# Editing a minibinder against a VOC domain protein

A phenylalanine lies on a strand at the binding site, alongside a tyrosine, a histidine and several aliphatic side chains. It belongs to the target, a VOC domain-containing protein from an Acidimicrobiia bacterium. All structures and outcomes here come from computation, not from experiment.

Target sequence: MAAPVVHVEVRGLDEGALAAFYRDIFGWERNESLSIGSYSVAEIGAGDLTAATGPVPDWSARSVTFYIQVDDIEETLQRIEAAGGARVMPRTVGPDFGSKHILVFTKFVDPAGNVVGLVETPRS

Starting 67-residue minibinder: MSIQEKILEAIEEFMEEDPDLDLVELFELVAKRMEPVLQVKNPKHWLPLATGVEYIVEFYLEKKANQ

Here is the predicted structure of the unmutated complex.
Amino acid sequence: MAAPVVHVEVRGLDEGALAAFYRDIFGWERNESLSIGSYSVAEIGAGDLTAATGPVPDWSARSVTFYIQVDDIEETLQRIEAAGGARVMPRTVGPDFGSKHILVFTKFVDPAGNVVGLVETPRS
Amino acid sequence: MSIQEKILEAIEEFMEEDPDLDLVELFELVAKRMEPVLQVKNPKHWLPLATGVEYIVEFYLEKKANQ
């Protein structure tokens, strides 16, 4: 089955105006419990996807990216490297939710140079 | 203090102790410090919160590098 996208991220200058743009046109309503400062997060779709707007230090750092959920990040990164991509950051571990779940995420660069995220499906 | 202010305080503390921390090292330290503060109960909520923490760390390091 195709790996799902679970989080999208749009970053740009004037992040307040950017958040308002997506809110007013597409209904991306800020969820205060998921948002930190000017990184504004909405739950979208059937509640299985989050979308964020956030700042950049300058125009050249503007980006649109997304996070793909996979079963095994290390296996996926090895396949990415073999296919012409590259790692950007090491795996990051998340909170231990009762020893049954550890959220791990990272970023990679695809062969065209786009930075894309990965997140690991909870094990157990 | 706001969540963002607590993150910035943690960043400054870690960077004072080890000014050579890179983005990944600093993010992991800050994220661990923030775990009890964020009190994430739904595993699906960790990713959006973690990416939020990462942006603050990244933004801080980029601003510092440009000074």

Each round edits the reference, meaning the best binder so far.

## Round 1

Would F to W at position 27, L to K at 47, A to R at 50 and G to I at 52 compromise the hold? Binder F27 meets target F105, L47 nestles against H7, Y67, L103, F105 and V119, and the other two only graze the target.

Yes, the predicted hold is far weaker. No reliable pose emerges. Burying lysine's charge could be costly, though no edit is tested alone.

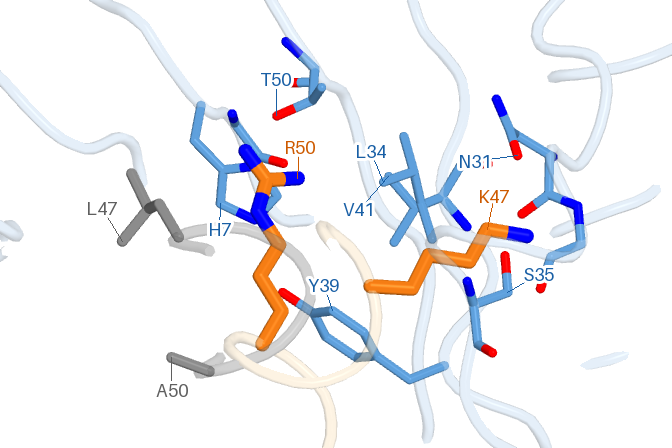
L to K at 47 and A to R at 50 overlaid on the earlier pose near target H7 and Y39, with old side chains gray, new ones orange and target residues blue. These views use one predicted model apiece and draw its polar contacts as dashes; the text counts only contacts that most of the models share.

## Round 2

What do P to D at position 43, H to A at 45, P to E at 48 and E to Q at 54 do? In order, the originals skim target H101, touch L34, meet V41 and T50, and pair with K107.

They greatly loosen the modelled interaction, leaving the pose uncertain. A carboxylate beside target V41, or the removal of a salt bridge, may contribute.

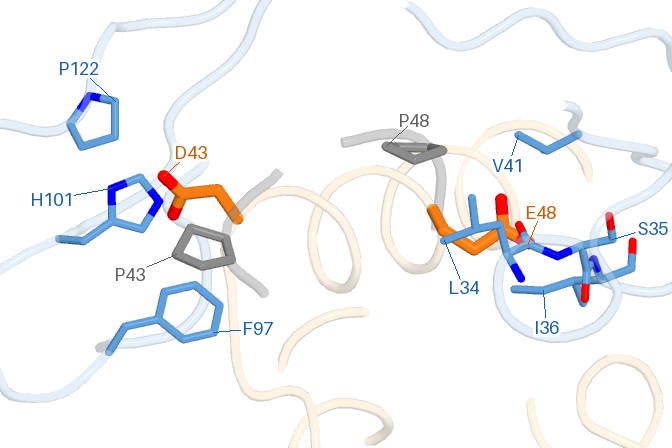
P to E at 48 and P to D at 43 overlaid on the earlier pose near target V41 and H101.

## Round 3

Should E to L at position 28, where glutamate grazes target R91, change binding?

Predicted binding stays about the same, so the edit is dropped. Leucine meets target T92, and contacts appear elsewhere with P95, F97 and P122, without evident benefit.

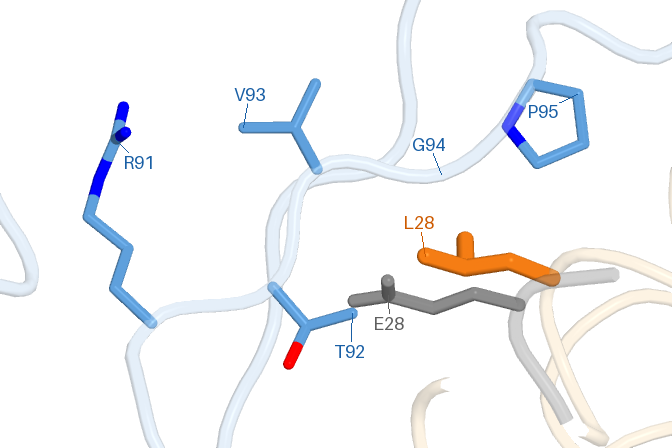
E to L at 28 with target R91 and T92.

## Round 4

Does L to M at position 47 reduce affinity? This leucine touches target H7, Y67, L103, F105 and V119.

No, computed affinity seems steady, and the reference stands. Methionine keeps target H7 and V119 and reaches V6, suggesting that a flexible hydrophobic substitute is tolerated.

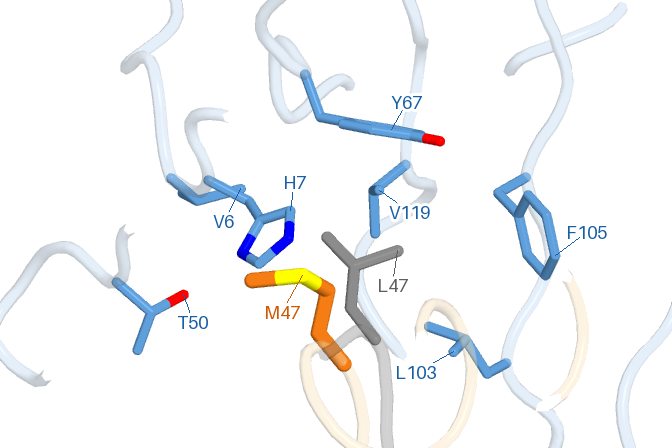
L to M at 47 with target V6, H7 and V119.

## Round 5

Would L to F at position 49, which rests on target L34 and I36, be preferred?

No, the reference is predicted to bind better. Phenylalanine keeps both partners and adds target S33, so the contacts alone do not explain the decline.

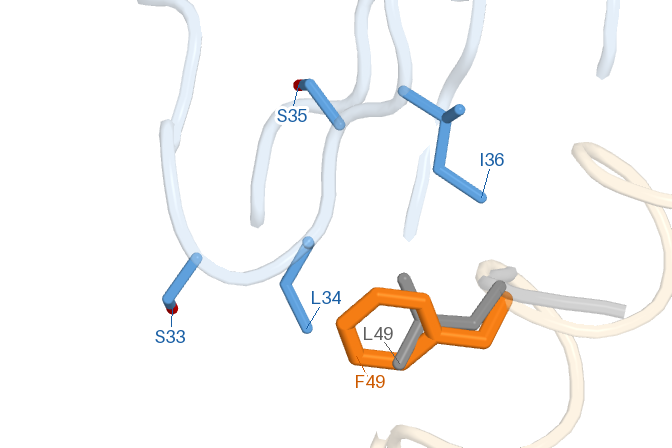
L to F at 49 with target S33, L34 and I36.

## Round 6

Would V to S at position 24, E to Q at 35, L to K at 49 and E to V at 62 weaken the hold? The originals respectively meet target M89 and P90, skim D96, cover L34 and I36, and touch P57.

Yes, the computed hold is much weaker, with no dependable pose. Making two hydrophobic contact residues polar is a plausible cause.

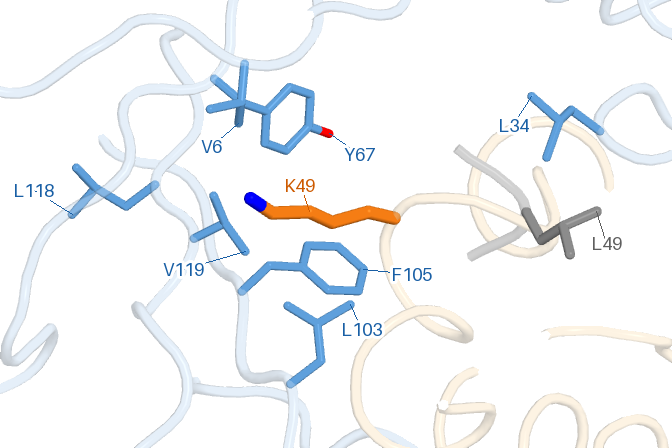
L to K at 49 overlaid on the earlier pose, with target L34 and F105.

## Round 7

What happens with F to M at position 27, L to F at 38, L to K at 47 and A to G at 50? Binder F27 and L47 lean on target F105, which A50 brushes, while L38 grazes target I36.

The predicted interaction loosens sharply, and the binder cannot be placed reliably. Lysine at 47 recurs from round 1, making it a suspect, though glycine could also destabilize the helix.

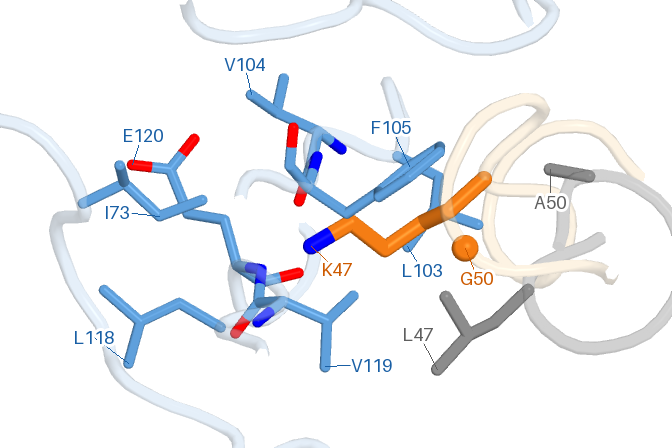
L to K at 47 and A to G at 50 overlaid on the earlier pose near target L103, F105 and V119.

## Round 8

Should P to F at position 43, L to A at 49, A to L at 50 and E to F at 58 leave binding intact? Binder L49 covers target L34 and I36, while the others lightly touch H101, F105 and R11 respectively.

Predicted binding changes greatly for the worse. Without a trustworthy pose, lost packing cannot be distinguished from crowding by the larger side chains.

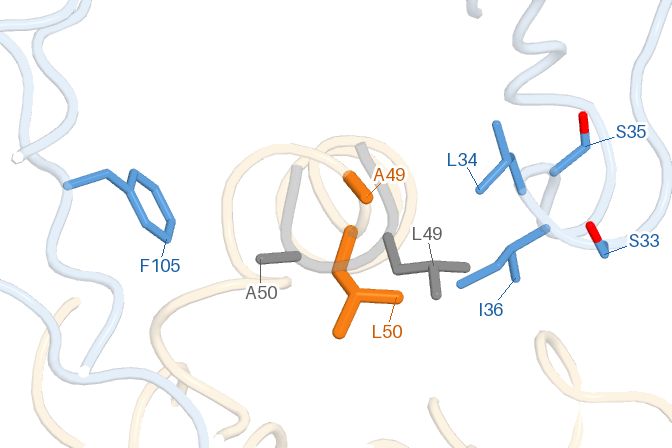
L to A at 49 and A to L at 50 overlaid on the earlier pose near target L34, I36 and F105.

## Round 9

Do V to F at position 24, P to L at 48 and E to N at 54 reduce affinity? Binder V24 meets target M89 and P90, P48 meets V41 and T50, and E54 touches F105 and pairs with K107.

Yes, computed affinity falls steeply, and no clear pose forms. The bulkier residues may not fit, and asparagine cannot make a salt bridge.

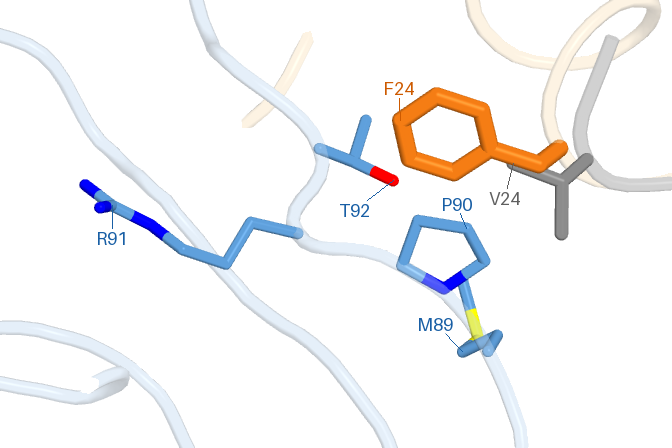
V to F at 24 overlaid on the earlier pose near target M89 and P90.

## Round 10

Would T to L at position 51 be preferred? The threonine hydrogen-bonds to target H7 and Y39 and touches Y67.

Yes, it is predicted to bind better and becomes the reference. Leucine lies against target Y39, Y67 and F105, where hydrophobic packing probably outweighs the lost hydrogen bonds. Binder E28 and V40 also gain hydrogen bonds to the target's backbone.

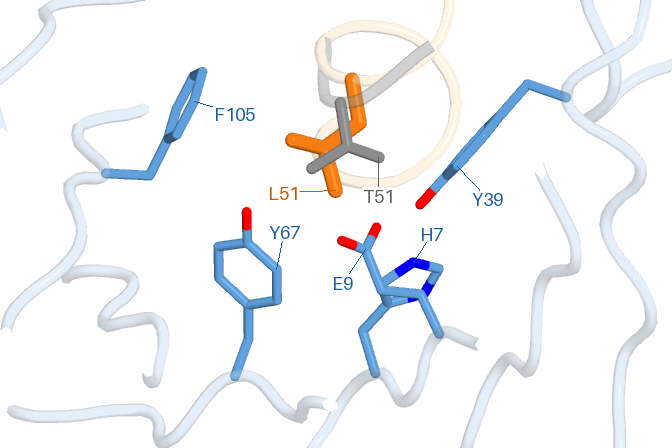
T to L at 51 with target H7, Y39, Y67 and F105.

## Round 11

Would Q to Y at position 4, K to Q at 32, I to V at 56 and F to Q at 59 compromise the hold? The first three originals skim target G37, P95 and I36 respectively, while F59 covers target P55, V56 and P57.

That is unlikely, as the modelled hold tightens, and all four carry forward. Binder Q59 keeps only target P55, E58 gains a salt bridge to target R11, and V40 loses its hydrogen bond. The new charge pair may help, but no single edit earns the credit.

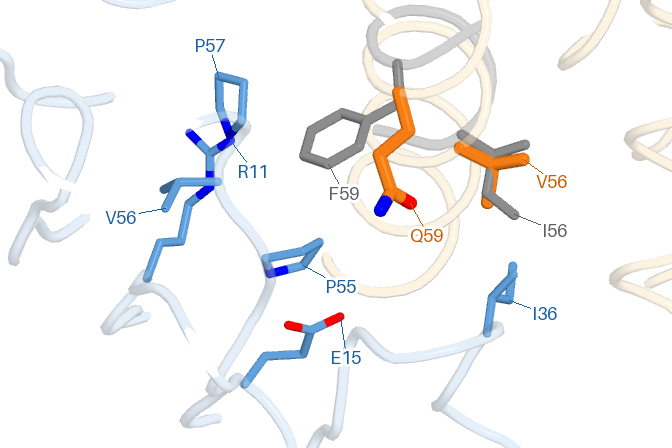
F to Q at 59 and I to V at 56 with target R11, I36 and P55.

## Round 12

What does L to F at position 49 do in this reference, where leucine still meets target L34 and I36?

It loosens the predicted interaction, despite again adding target S33. Taken with round 5, this suggests that leucine's shape suits the patch better than a rigid ring.

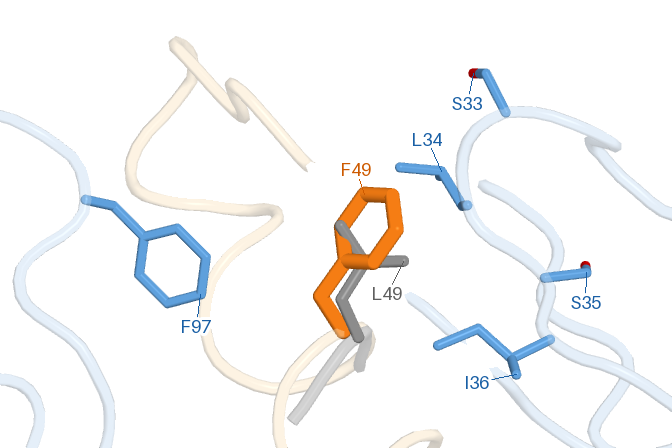
L to F at 49 with target S33, L34, I36 and F97.

## Round 13

Should E to W at position 35, V to D at 40 and P to A at 48 change binding? Binder E35 touches target D96, V40 touches F97, and P48 meets H7, V41 and T50.

Predicted binding changes for the better, and all three join the reference. Binder W35 spreads over target V93, G94, P95 and I102, D40 has no lasting contact, and A48 keeps V41. Replacing an acid beside target D96 with a broad ring plausibly helps, though that edit is not isolated.

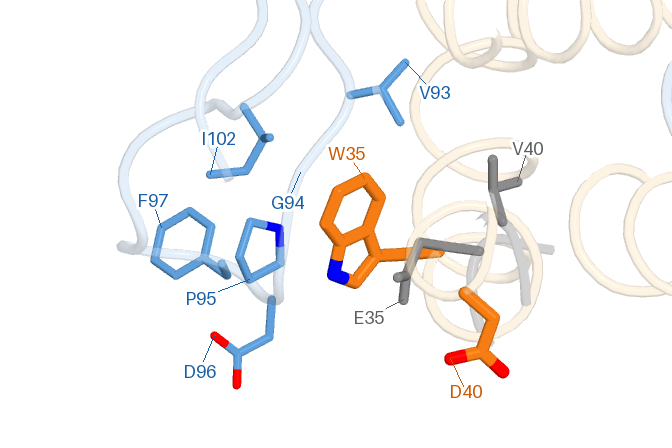
E to W at 35 and V to D at 40 with target V93, P95, D96, F97 and I102.

## Round 14

Do E to S at position 28, L to P at 47, A to Q at 48 and L to F at 51 reduce affinity? Binder E28 hydrogen-bonds to the backbone of target T92, A48 touches V41, and both leucines meet Y67 and F105.

Yes, predicted affinity drops greatly. The pose shifts, binder S28 loses contact, P47 moves to target H101 and L103, and F51 takes over several former partners of L47. Proline may distort the helix, while the larger side chains may displace it.

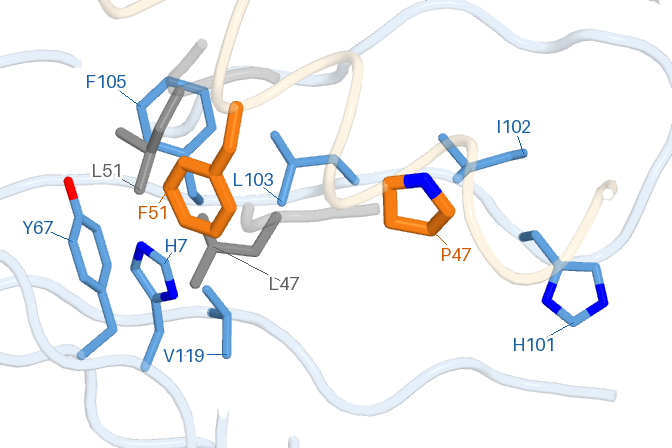
L to F at 51 and L to P at 47 with target H7, Y67, H101 and L103.

## Round 15

Would E to D at position 28, Q to K at 32, K to E at 41 and W to T at 46 be preferred? Binder E28 bonds to target T92, Q32 meets P95 and D96, K41 grazes S33, and W46 spans I102, L103 and P122 through S124.

No, the reference is expected to bind better. Binder T46 retains only target L103, and D28 loses the hydrogen bond. These losses probably outweigh a new salt bridge from K32 to target D96.

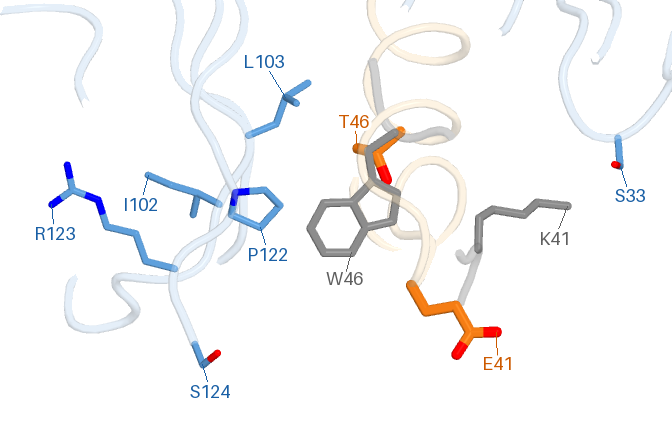
W to T at 46 and K to E at 41 with target S33, L103 and P122.

## Round 16

Would I to N at position 3, L to F at 38 and H to K at 45 compromise the hold? Binder I3 touches target I36, L38 has no stable partner, and H45 meets target L34 and hydrogen-bonds to E43.

Yes, the computed hold weakens. Binder N3 loses contact, F38 reaches target I36, and K45 forms a salt bridge with E43. Nearby losses may matter, as binder K44 releases target G47 and W46 leaves L103.

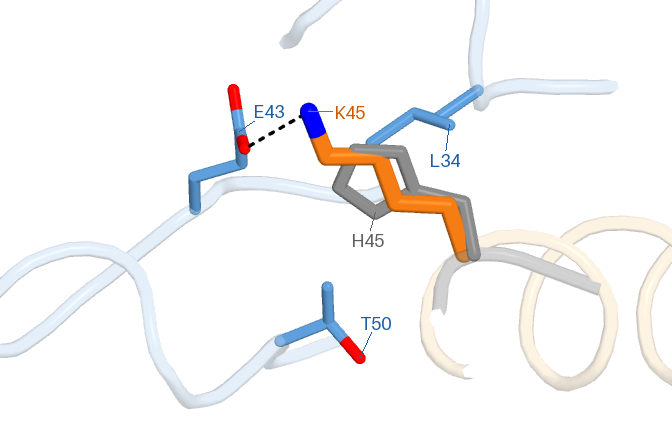
H to K at 45 with target L34, E43 and T50.

## Round 17

What does I to N at position 3 do alone, given that isoleucine rests on target I36?

Nothing notable happens, as the predicted interaction holds, and the reference is retained. Asparagine gives up the contact, which therefore seems dispensable. The decline in round 16 probably involves the edits at 38 or 45.

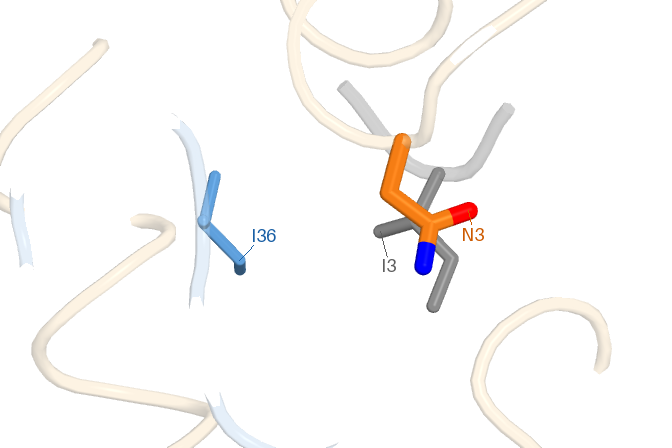
I to N at 3 with target I36.

## Round 18

Should P to F at position 43, where proline only brushes target P122, leave binding intact?

No, predicted binding becomes far worse. Phenylalanine reaches target V119 and P122, but the binder's second helix loses contacts with target M89, T92 and I102. The ring may pry that helix away, or proline may be needed to shape the third helix.

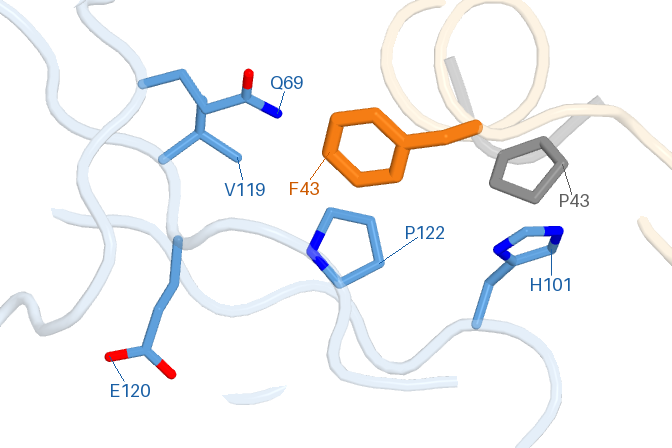
P to F at 43 with target V119 and P122.

## What does this target want from a binder?

The best design is the round 13 reference, which combines the edits of rounds 10, 11 and 13. It is predicted to bind far better than the start, with a confidently modelled interface.

Final sequence: MSIYEKILEAIEEFMEEDPDLDLVELFELVAQRMWPVLQDKNPKHWLALALGVEYVVEQYLEKKANQ

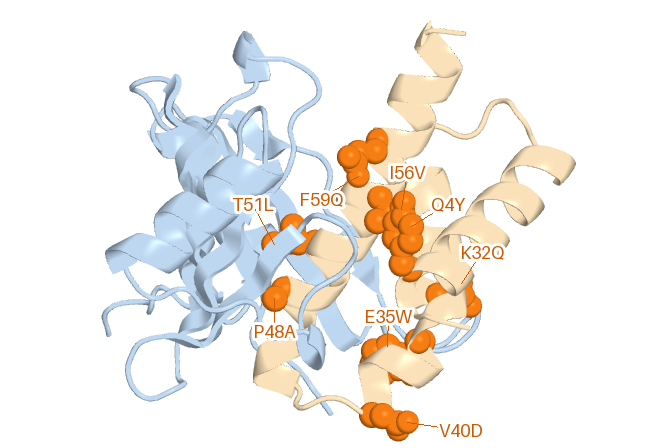
The final complex, with the target pale blue, the binder pale orange and side chains that differ from the start as orange spheres.

The predictions favor a hydrophobic face on the binder's third helix. Leucine at 51 suits target Y39, Y67 and F105, leucine or methionine at 47 suits H7 and V119, and leucine at 49 suits L34 and I36. Grouped edits suggest, less firmly, a small residue at 48 and broad tryptophans at 35 and 46.

Around this core, the final model places binder F27 against target F105, pairs binder E54 and E58 with target R91 and R11, and hydrogen-bonds binder E28, H45 and Y55 to target T92, E43 and E9.

The predictions disfavor phenylalanine at 43 or 49, even though it adds local contacts. They also disfavor the combinations that put charge at 47, 48 or 49, or proline at 47.